# Design review: a minibinder against a Flavobacteriaceae secreted protein

The target was a putative secreted protein (Por secretion system target) from Flavobacteriaceae.

Target sequence: MKKITLLAAAFAVSTFMNAQDVLSHSADNTFTDGGGVACASDPDETPGTGDESTSDNIWYRNYTPSDFGYTGDFNIEGANFFIQFSDFSGNNPTHDYTVRFYISSAAFPGGELTEIGSIALQTSVAEDEVLVEARLENAITLPATTEIIVAVDMPDAPETPDNYDVRVGINGAGQNEPTYLTSVDGCGITTPTPVASLGNFPNNNAVLDLVGSGSLALDSAIASQVSLYPNPVNDVLNVTVPSSIQIEGATMYNILGKGTQVEVSANNTINTSSLASGVYLLTINTNEGNITKKVVKQ

Starting binder sequence: MKFVEYMGLPIYYKKDGDKLLFFYLPDEDIEQSEDVDEDDLANVGMLDLKTGTEPSFLSDTKFALSKKNISEIYDLVKDELED

In silico complex, binder last:
């Protein structure tokens, strides 16, 4: 019986998926043991035991993809982060936790956060010092100018008998933006707060990266060699690019921001005869990035 | 940085505005003194003097001060604090 089925079609679709980009504030993605910061869950009244469980802790990073050179839309696909897990019980407990994606009503941390997606996960001591690659089932598409907040939400870990310590891992490498923490029940920290402002915490660089995909802007030196003529245009718009650049598509936007894909001929021409007179923005997609130019249609 | 003995442990403390920060020296090879480098100290708790909030932090030491510990240490040192 011949059962050559939908797998071939699914396989062809999966080869269409592009490599994921990693947006990071960390200088590198190494792990440094012992430096993580967390709030404790109901510490033992006899200090110095060295087996305290973590409370509820949420670690945050903020990313605006356009700061990394992305234009148009950005597709949120997941997060990468380290876990640090110390099992004091020896019973190999598991911890359910959530990676969350937010947008903010004002510049983070000053706005109200709106959750736009999440990933339910489970961890254990087996993932201690492991870089976790968490992925959404469906990508979330936003303008690249959107400030995106990624967070690892670790609920309260139990006290005895199955006590453990679970945190986002850190490294000793530099960071270009703060790591933020909340711990509502553990520490009464209700607003995302830079870890550096909470005390003297060595190695407070949480490795927590935004993973996604989008279009990078064309390099400015190459972009200056792109020209459109005639401009103003009547019927046929010519696009000149350096010989190293291949045009993959183009979108014409009117003054209301509505985009319509336009065909670019093999000779790098665009038929504008059907366009109403006015001012347009033409975004040209190339193999080395995108560029937007003003076009005046007569 | 000043310190006080609390339940057999040297607990270092520093007032920073409205916050009283608590530290422990995890490296047994470093001699206890007021001259200990702050970078060698691990934050184990804080008291927010304005709100009364008592966060308990975990870092290099793997222990944290309980809210009761913080309250009791504060009572030991509050008369020594200066603005």
């Amino acid at each position: 019986m011949k059962k050559i089925t939908l797998l071939a079609a699914a396989f062809a679709v999966s080869t269409f998926m592009n490599a994921q980009d990693v947006l990071s504030h960390s200088a590198d993605n190494t792990f440094t043991d012992g430096g993580g910061v967390a709030c404790a869950s109901d510490p033992d009244e006899t200090p110095g035991t060295g087996d305290e469980s973590t409370s509820d802790n949420i670690w945050y990073r903020n990313y605006t993809p356009s700061d990394f050179g992305y234009t148009g839309d950005f597709n949120i696909e997941g997060a990468n982060f380290f876990i640090q897990f110390s099992d004091f019980s020896g019973n190999n407990p598991t911890h359910d936790y959530t990676v969350r994606f937010y947008i903010s009503s004002a510049a983070f941390p000053g706005g109200e956060l709106t959750e736009i997606g999440s990933i339910a996960l489970q961890t254990s001591v087996a993932e201690d010092e492991v870089l976790v690659e968490a992925r959404l089932e469906n990508a979330i598409t936003l303008p690249a100018t959107t400030e995106i907040i990624v967070a690892v939400d670790m609920p309260d870990a139990p006290e005895t008998p199955d006590n453990y310590d679970v945190r986002v891992g850190i490294n000793g490498a530099g960071q270009n933006e703060p790591t933020y923490l909340t711990s509502v029940d553990g520490c009464g920290i209700t607003t995302p707060t830079p870890v550096a402002s909470l005390g003297n915490f060595p190695n407070n660089n949480a490795v927590l990266d935004l993973v996604g995909s989008g279009s990078l802007a064309l390099d400015s030196a190459i972009a200056s060699q792109v020209s459109l003529y005639p401009n103003p245009v009547n019927d046929v718009l010519n696009v000149t690019v350096p010989s190293s650049i291949q045009i993959e598509g183009a979108t014409m936007y009117n003054i209301l921001g509505k985009g319509t894909q336009v065909e670019v001929s093999a000779n790098n021409t665009i038929n504008t005869s059907s366009l109403a007179s006015g001012v347009y923005l033409l975004t040209i997609n190339t193999n080395e990035g995108n560029i937007t130019k003003k076009v005046v249609k007569q | 940085m000043k310190f006080v003995e609390y339940m057999g442990l040297p607990i270092y403390y520093k007032k920073d505005g409205d916050k009283l920060l608590f530290f422990y020296l995890p490296d047994e090879d470093i001699e206890q003194s007021e001259d200990v480098d702050e970078d060698d100290l691990a934050n184990v708790g804080m008291l927010d003097l304005k709100t009364g909030t008592e966060p308990s932090f975990l870092s290099d030491t793997k222990f944290a001060l309980s809210k009761k510990n913080i309250s009791e240490i504060y009572d030991l040192v509050k008369d020594e604090l200066e603005d």

Every structure and binding outcome described here was computed, not measured.

## The binder's 57–63 stretch and supporting strands

The first candidate, K19Y+T61S, scored far below the starting design, which remained the baseline. Binder strand residue Lys19 had hydrogen-bonded to the backbone of target Ser197, while loop residue Thr61 had only grazed target Gly50. The altered binder could not be placed reliably, and neither change could be blamed alone.

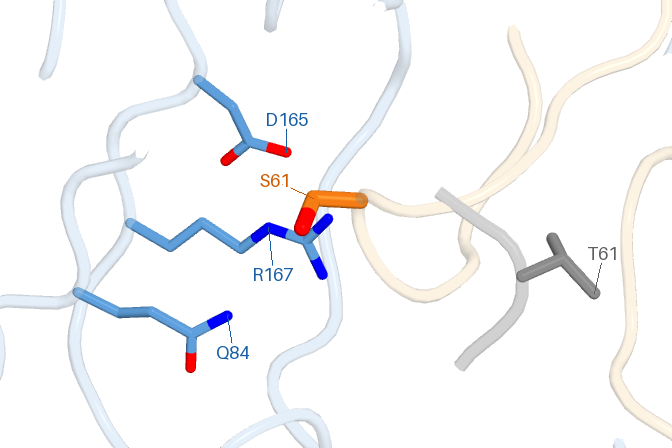
T61S overlaid on the earlier pose near target Gln84, Asp165 and Arg167, with the old side chain gray, the new one orange and the target's residues blue. Throughout, dashed lines are the polar contacts of just the one model drawn; a bond that most other predictions lack is treated as absent in the text.

With F63Y, predicted binding was far weaker. Phe63, in a binder loop, had rested against target Pro47 and Gly48, and the tyrosine version found no dependable position. The added hydroxyl may have been hard to accommodate there without a hydrogen-bond partner.

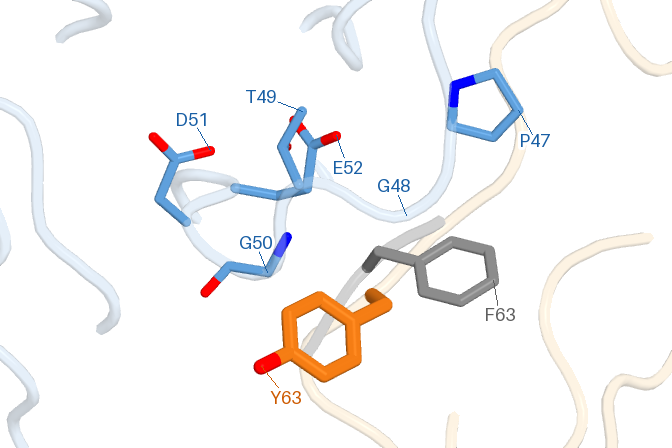
F63Y overlaid on the earlier pose, beside target Pro47 through Glu52.

F57W+D60A was less likely to bind, by the model. Binder strand residue Phe57 had sat among hydrophobic target residues Cys39, Cys187, Leu198 and Phe201, whereas loop residue Asp60 had hardly reached target Gly34 and Gly35. The new complex was too uncertain to interpret. Tryptophan may have been too bulky, but its effect was not isolated.

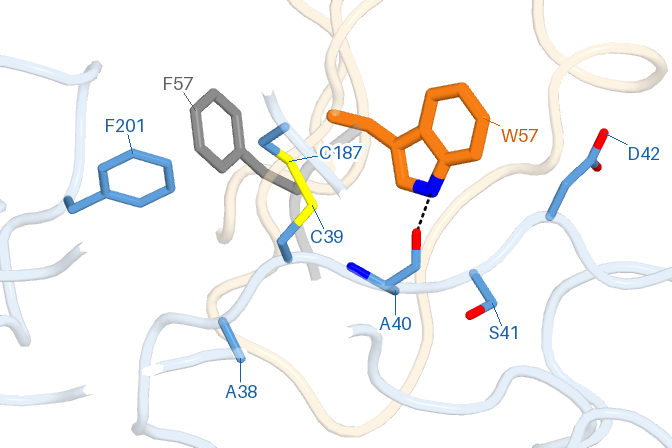
F57W with target Cys39, Cys187 and Phe201.

P55S+K62R was expected to be a much stronger binder and became the baseline. On the binder strand, Ser55 kept proline's contact with target Cys187 and added a hydrogen bond to its backbone. Binder Lys62 had touched target Gly50, close to the like-charged Arg167. Arg62 kept Gly50, reached target Phe88, formed a salt bridge with Asp51 and paired its backbone with those of Asp51 and Glu52. Binder Ser56 and Asp60 also gained hydrogen bonds to the target backbone at Gly186 and Gly35, respectively. Serine can donate hydrogen bonds that proline cannot, and arginine offers a broader surface than lysine, so either could have contributed.

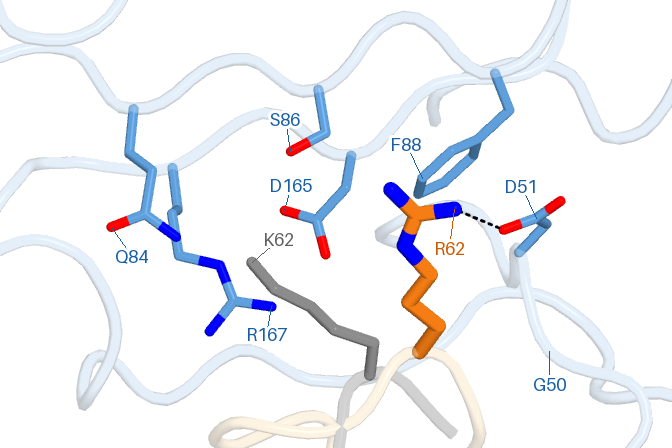
K62R among target Gly50, Asp51, Phe88 and Arg167.

## The target's 198–201 segment and nearby loops

N43Q improved the modelled interface and was carried forward. Binder strand residue Asn43 had only leaned on target Phe201. Gln43 did so too, but also hydrogen-bonded to the backbone of target Leu198 and Asn200, probably because its amide reached farther. Binder Met46 picked up target Leu198 and binder Lys67 bonded to the backbone of target Asp185, while binder Lys19 and Asp60 lost their hydrogen bonds.

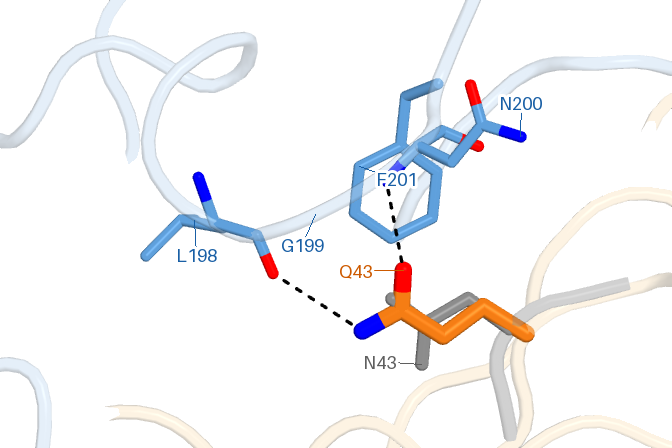
N43Q beside target Leu198 through Phe201.

F57M scored about level with the baseline and was not adopted. Binder Phe57 had contacted target Val37, Cys39, Cys187, Ile189, Leu198 and Phe201. Methionine retained only Cys187 and Leu198, and binder Phe23 lost target Asn200. A long, flexible hydrophobic side chain apparently sufficed despite the thinner packing.

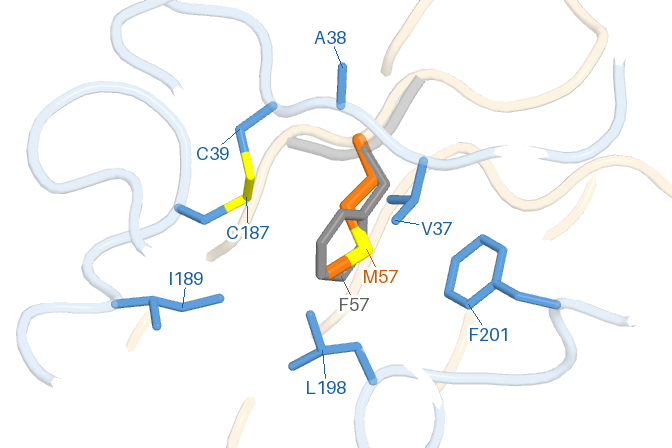
F57M among target Val37, Cys39, Cys187, Ile189, Leu198 and Phe201.

L58N weakened predicted binding. Binder loop residue Leu58 had hydrogen-bonded through its backbone to target Ala38 and Arg167 and nestled against Ala40, Glu52 and Thr54. Asparagine kept those bonds and the Ala40 contact, but traded the remaining packing for hydrogen bonds to target Asp165 and the Glu52 backbone. Binder Ala64 and Ser66 also lost contacts. The new polar bonds probably did not repay the lost nonpolar packing and the cost of shedding water.

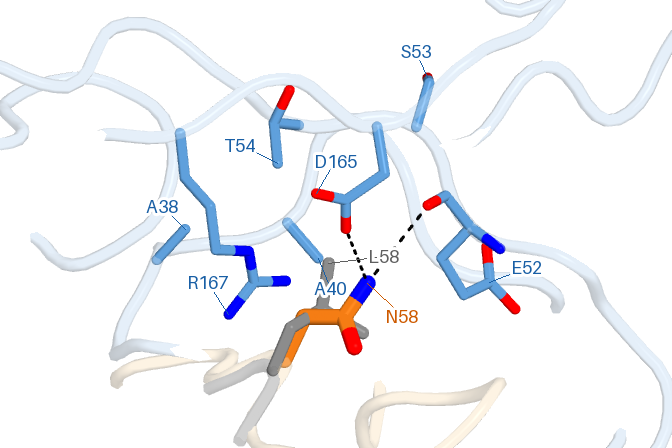
L58N with target Ala40, Glu52, Thr54, Asp165 and Arg167.

Under Q43L, the modelled interface deteriorated. Binder Leu43 still touched target Phe201, but its side chain could not hydrogen-bond to Leu198 or Asn200, and binder Met46 lost target Leu198. This suggested that glutamine's polar tip mattered.

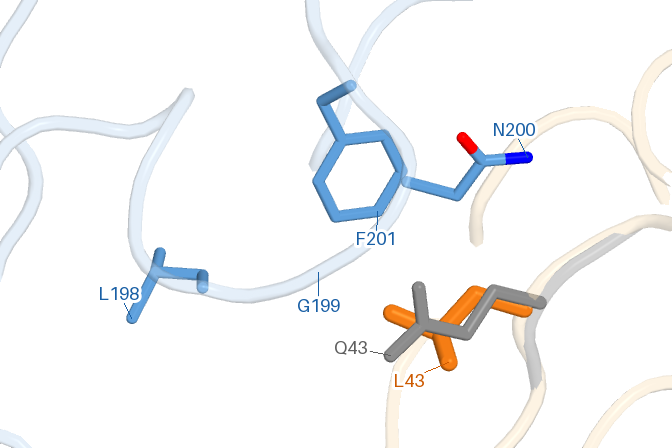
Q43L beside target Leu198 through Phe201.

Q43D+F63M left predicted binding essentially unchanged, so the baseline stood. Binder Asp43 contacted target Asn200 and Phe201 and kept the bond to the Asn200 backbone, but not that to Leu198. Binder Met63 covered target Pro47 and Gly48 as phenylalanine had. Elsewhere on the binder, Leu58 gained packing, Met7 shifted from target Pro47 to Thr46, Met46 lost its contact and Arg62 lost its backbone bond to target Asp51. The changes could have been individually neutral or have offset each other.

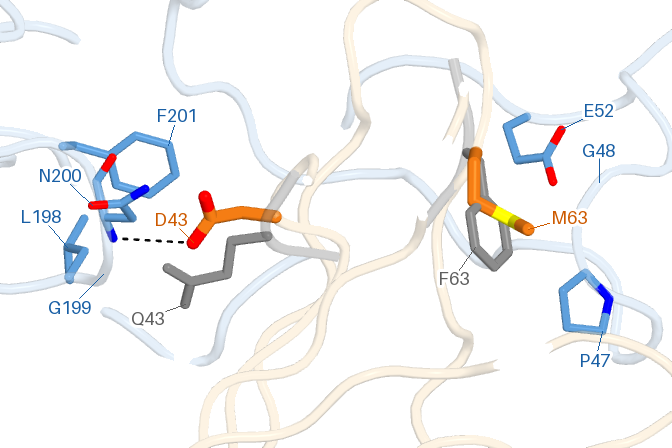
Q43D+F63M with target Pro47, Gly48 and Leu198 through Phe201.

## The target loops around Pro47 and Cys187

T53Y+L65F was far less likely to bind, by the model. Binder strand residue Thr53 had lain against target Gly188, and loop residue Leu65 had skimmed target Pro43 and Pro47. No trustworthy arrangement emerged with the aromatic replacements. Crowding at either site was plausible but unconfirmed.

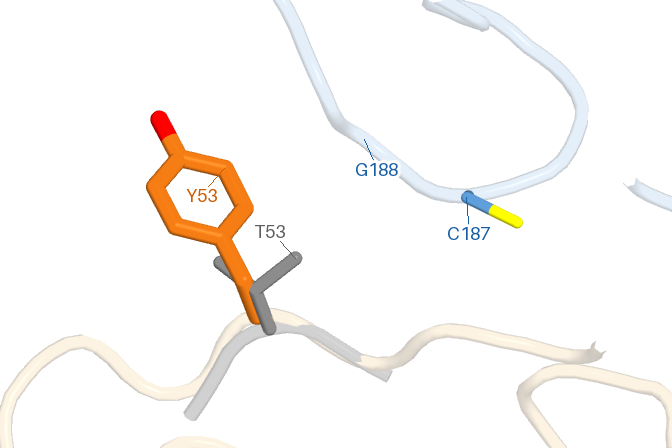
T53Y beside target Cys187 and Gly188.

F63M alone scored above the baseline and replaced it. Binder Met63 touched the same target residues, Pro47 and Gly48, so its own contacts did not explain the gain. Its flexibility may have let the loop settle: binder Leu58 added target Ser53 and Asp165, and binder Arg62 bonded to the backbone of target Gly50 instead of Asp51, although binder Tyr6 lost target Pro47. The result implied that Q43D had cancelled this benefit in the earlier pair.

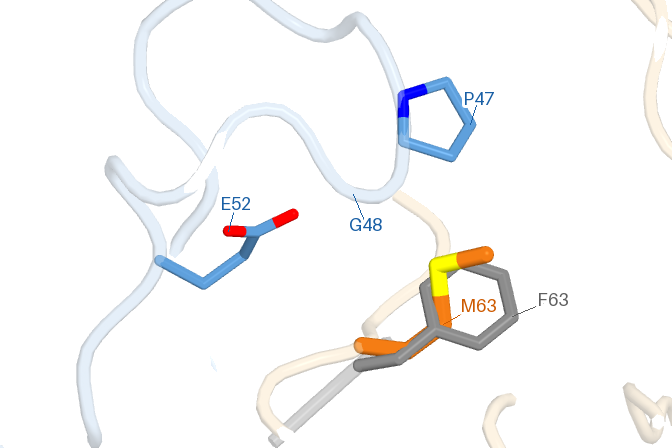
F63M near target Pro47, Gly48 and Glu52.

## The target's Leu198 patch and 40–50 loop

Predicted binding was weaker for Q43N+K67N. Binder Asn43 kept target Phe201 but lost the bonds to the Leu198 and Asn200 backbone, while Asn67, on the binder helix, gave up lysine's bond to target Asp185. Binder Met46 and Phe57 both lost target Leu198, and binder Met63 lost target Gly48. This agreed with the earlier preference for glutamine, though the share due to K67N remained unknown.

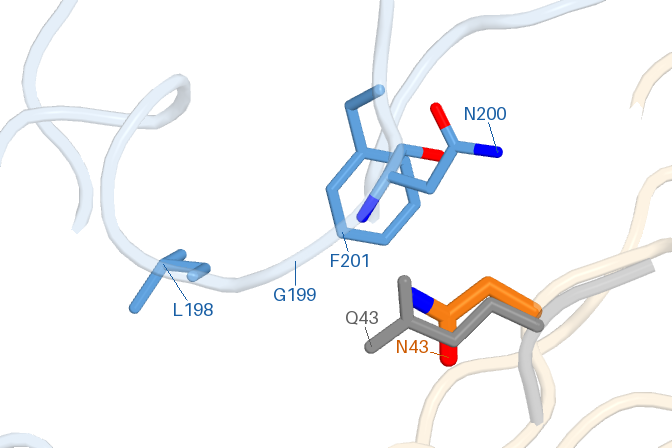
Q43N beside target Leu198 through Phe201.

F57L was expected to be a weaker binder. Where binder Phe57 had spanned target Val37, Cys39, Cys187, Leu198 and Phe201, leucine reached only Cys187. Binder Leu21, Phe23 and Leu58 lost contacts, while Tyr6, Ser59 and Arg62 gained some. Because the tolerated methionine had retained target Leu198, reach across this patch seemed more important than an aromatic ring.

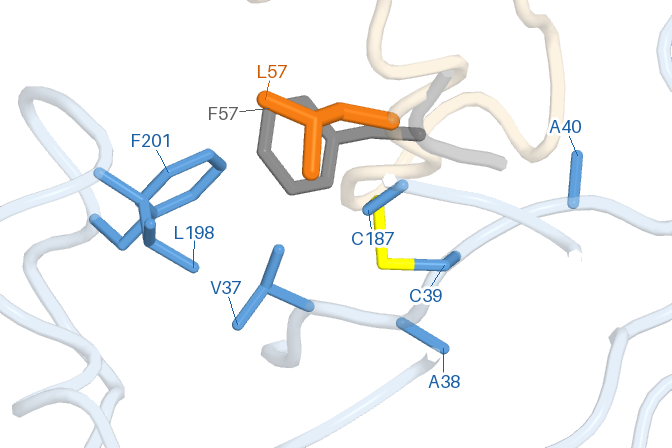
F57L among target Val37, Cys39, Cys187, Leu198 and Phe201.

With Q43A+M63R, the modelled interface deteriorated sharply. Binder Ala43 touched target Phe201 without glutamine's hydrogen bonds. Binder Arg63 bonded to the backbone of target Gly48 but left Pro47, whose nonpolar ring probably suited methionine better. New contacts from binder Tyr6 and Lys67 did not compensate, and both changes may have done harm.

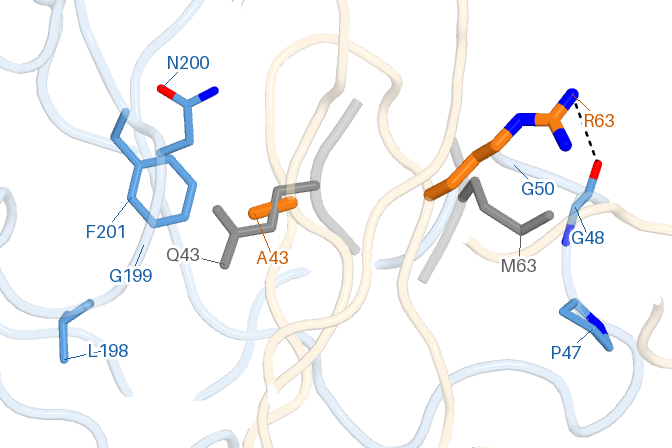
Q43A+M63R with target Pro47, Gly48, Gly50 and Leu198 through Phe201.

S56G+N69D scored far below the baseline. Binder Ser56 had packed against target Ala40 and made backbone bonds with Ala40 and Gly186; glycine kept only the Ala40 bond. On the binder helix, Asn69 had bonded to the backbone of target Glu45 and touched Pro47, but aspartate scarcely met either. Binder Leu58 and Leu65 also lost packing, though Tyr6 and Ser59 gained contacts. Glycine may have loosened the strand, and aspartate may have been repelled by target Glu45, but the effects were not separated.

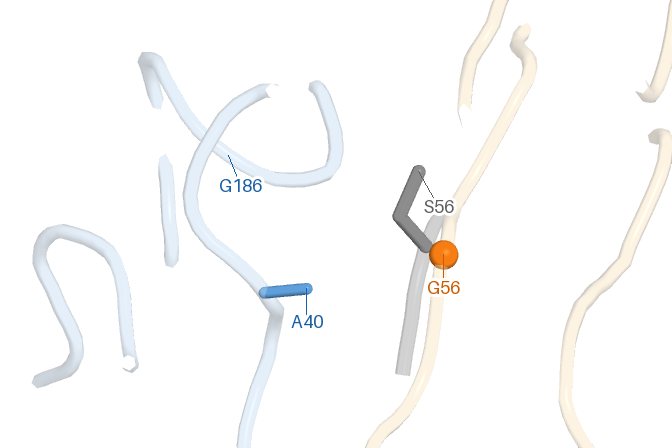
S56G with target Ala40 and Gly186.

Q43K+R62Q was less likely to bind, by the model. Binder Lys43 lay against target Asn200 and Phe201 without glutamine's hydrogen bonds. Binder Gln62 retained target Phe88 but lost both packing and bonding at Gly50, and binder Phe23 lost target Asn200. Either change could have caused the decline, since each removed bonding to the target backbone.

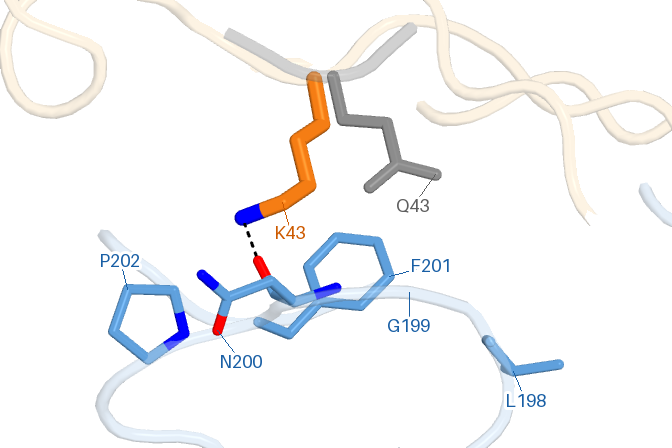
Q43K beside target Leu198 through Pro202.

## The whole interface

The best design carried N43Q+P55S+K62R+F63M. It was expected to be a much stronger binder than the start, and its interface was predicted with confidence.

Best binder sequence: MKFVEYMGLPIYYKKDGDKLLFFYLPDEDIEQSEDVDEDDLAQVGMLDLKTGTESSFLSDTRMALSKKNISEIYDLVKDELED

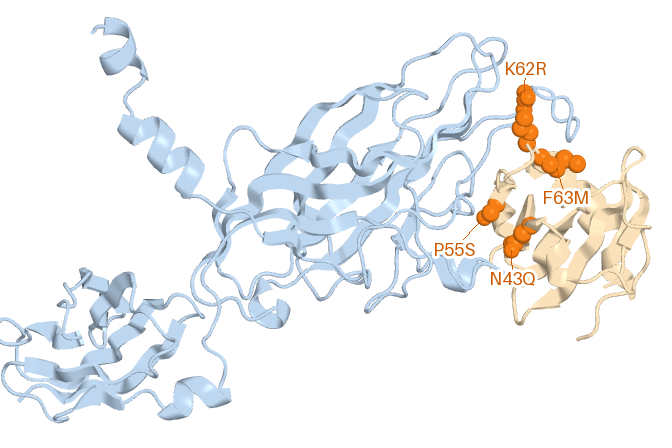
The whole final complex, with the target pale blue, the binder pale orange and the side chains that differ from the start as orange spheres.

The predictions favored a binder whose residues 55–58 hydrogen-bonded to the target backbone at Ala38, Ala40, Gly186 and Cys187. Within that stretch, position 57 suited phenylalanine or methionine, hydrophobic side chains able to reach both target Cys187 and Leu198, and position 58 suited nonpolar leucine. Glutamine did best at binder position 43, bonding to the backbone of target Leu198 and Asn200, and flexible methionine did best at binder position 63, against target Pro47 and Gly48. Binder Ser55 and Arg62 brought the largest gain, but only their joint effect was established.

Among single binder changes, the predictions argued against tyrosine at 63, leucine at 43 or 57, and asparagine at 43 or 58, with aspartate at 43 also appearing costly. Evidence from pairs called for caution with larger aromatics at 19, 53, 57 and 65, glycine at 56, arginine at 63, aspartate at 69, and any change that gave up a hydrogen bond from binder position 43 to the target backbone.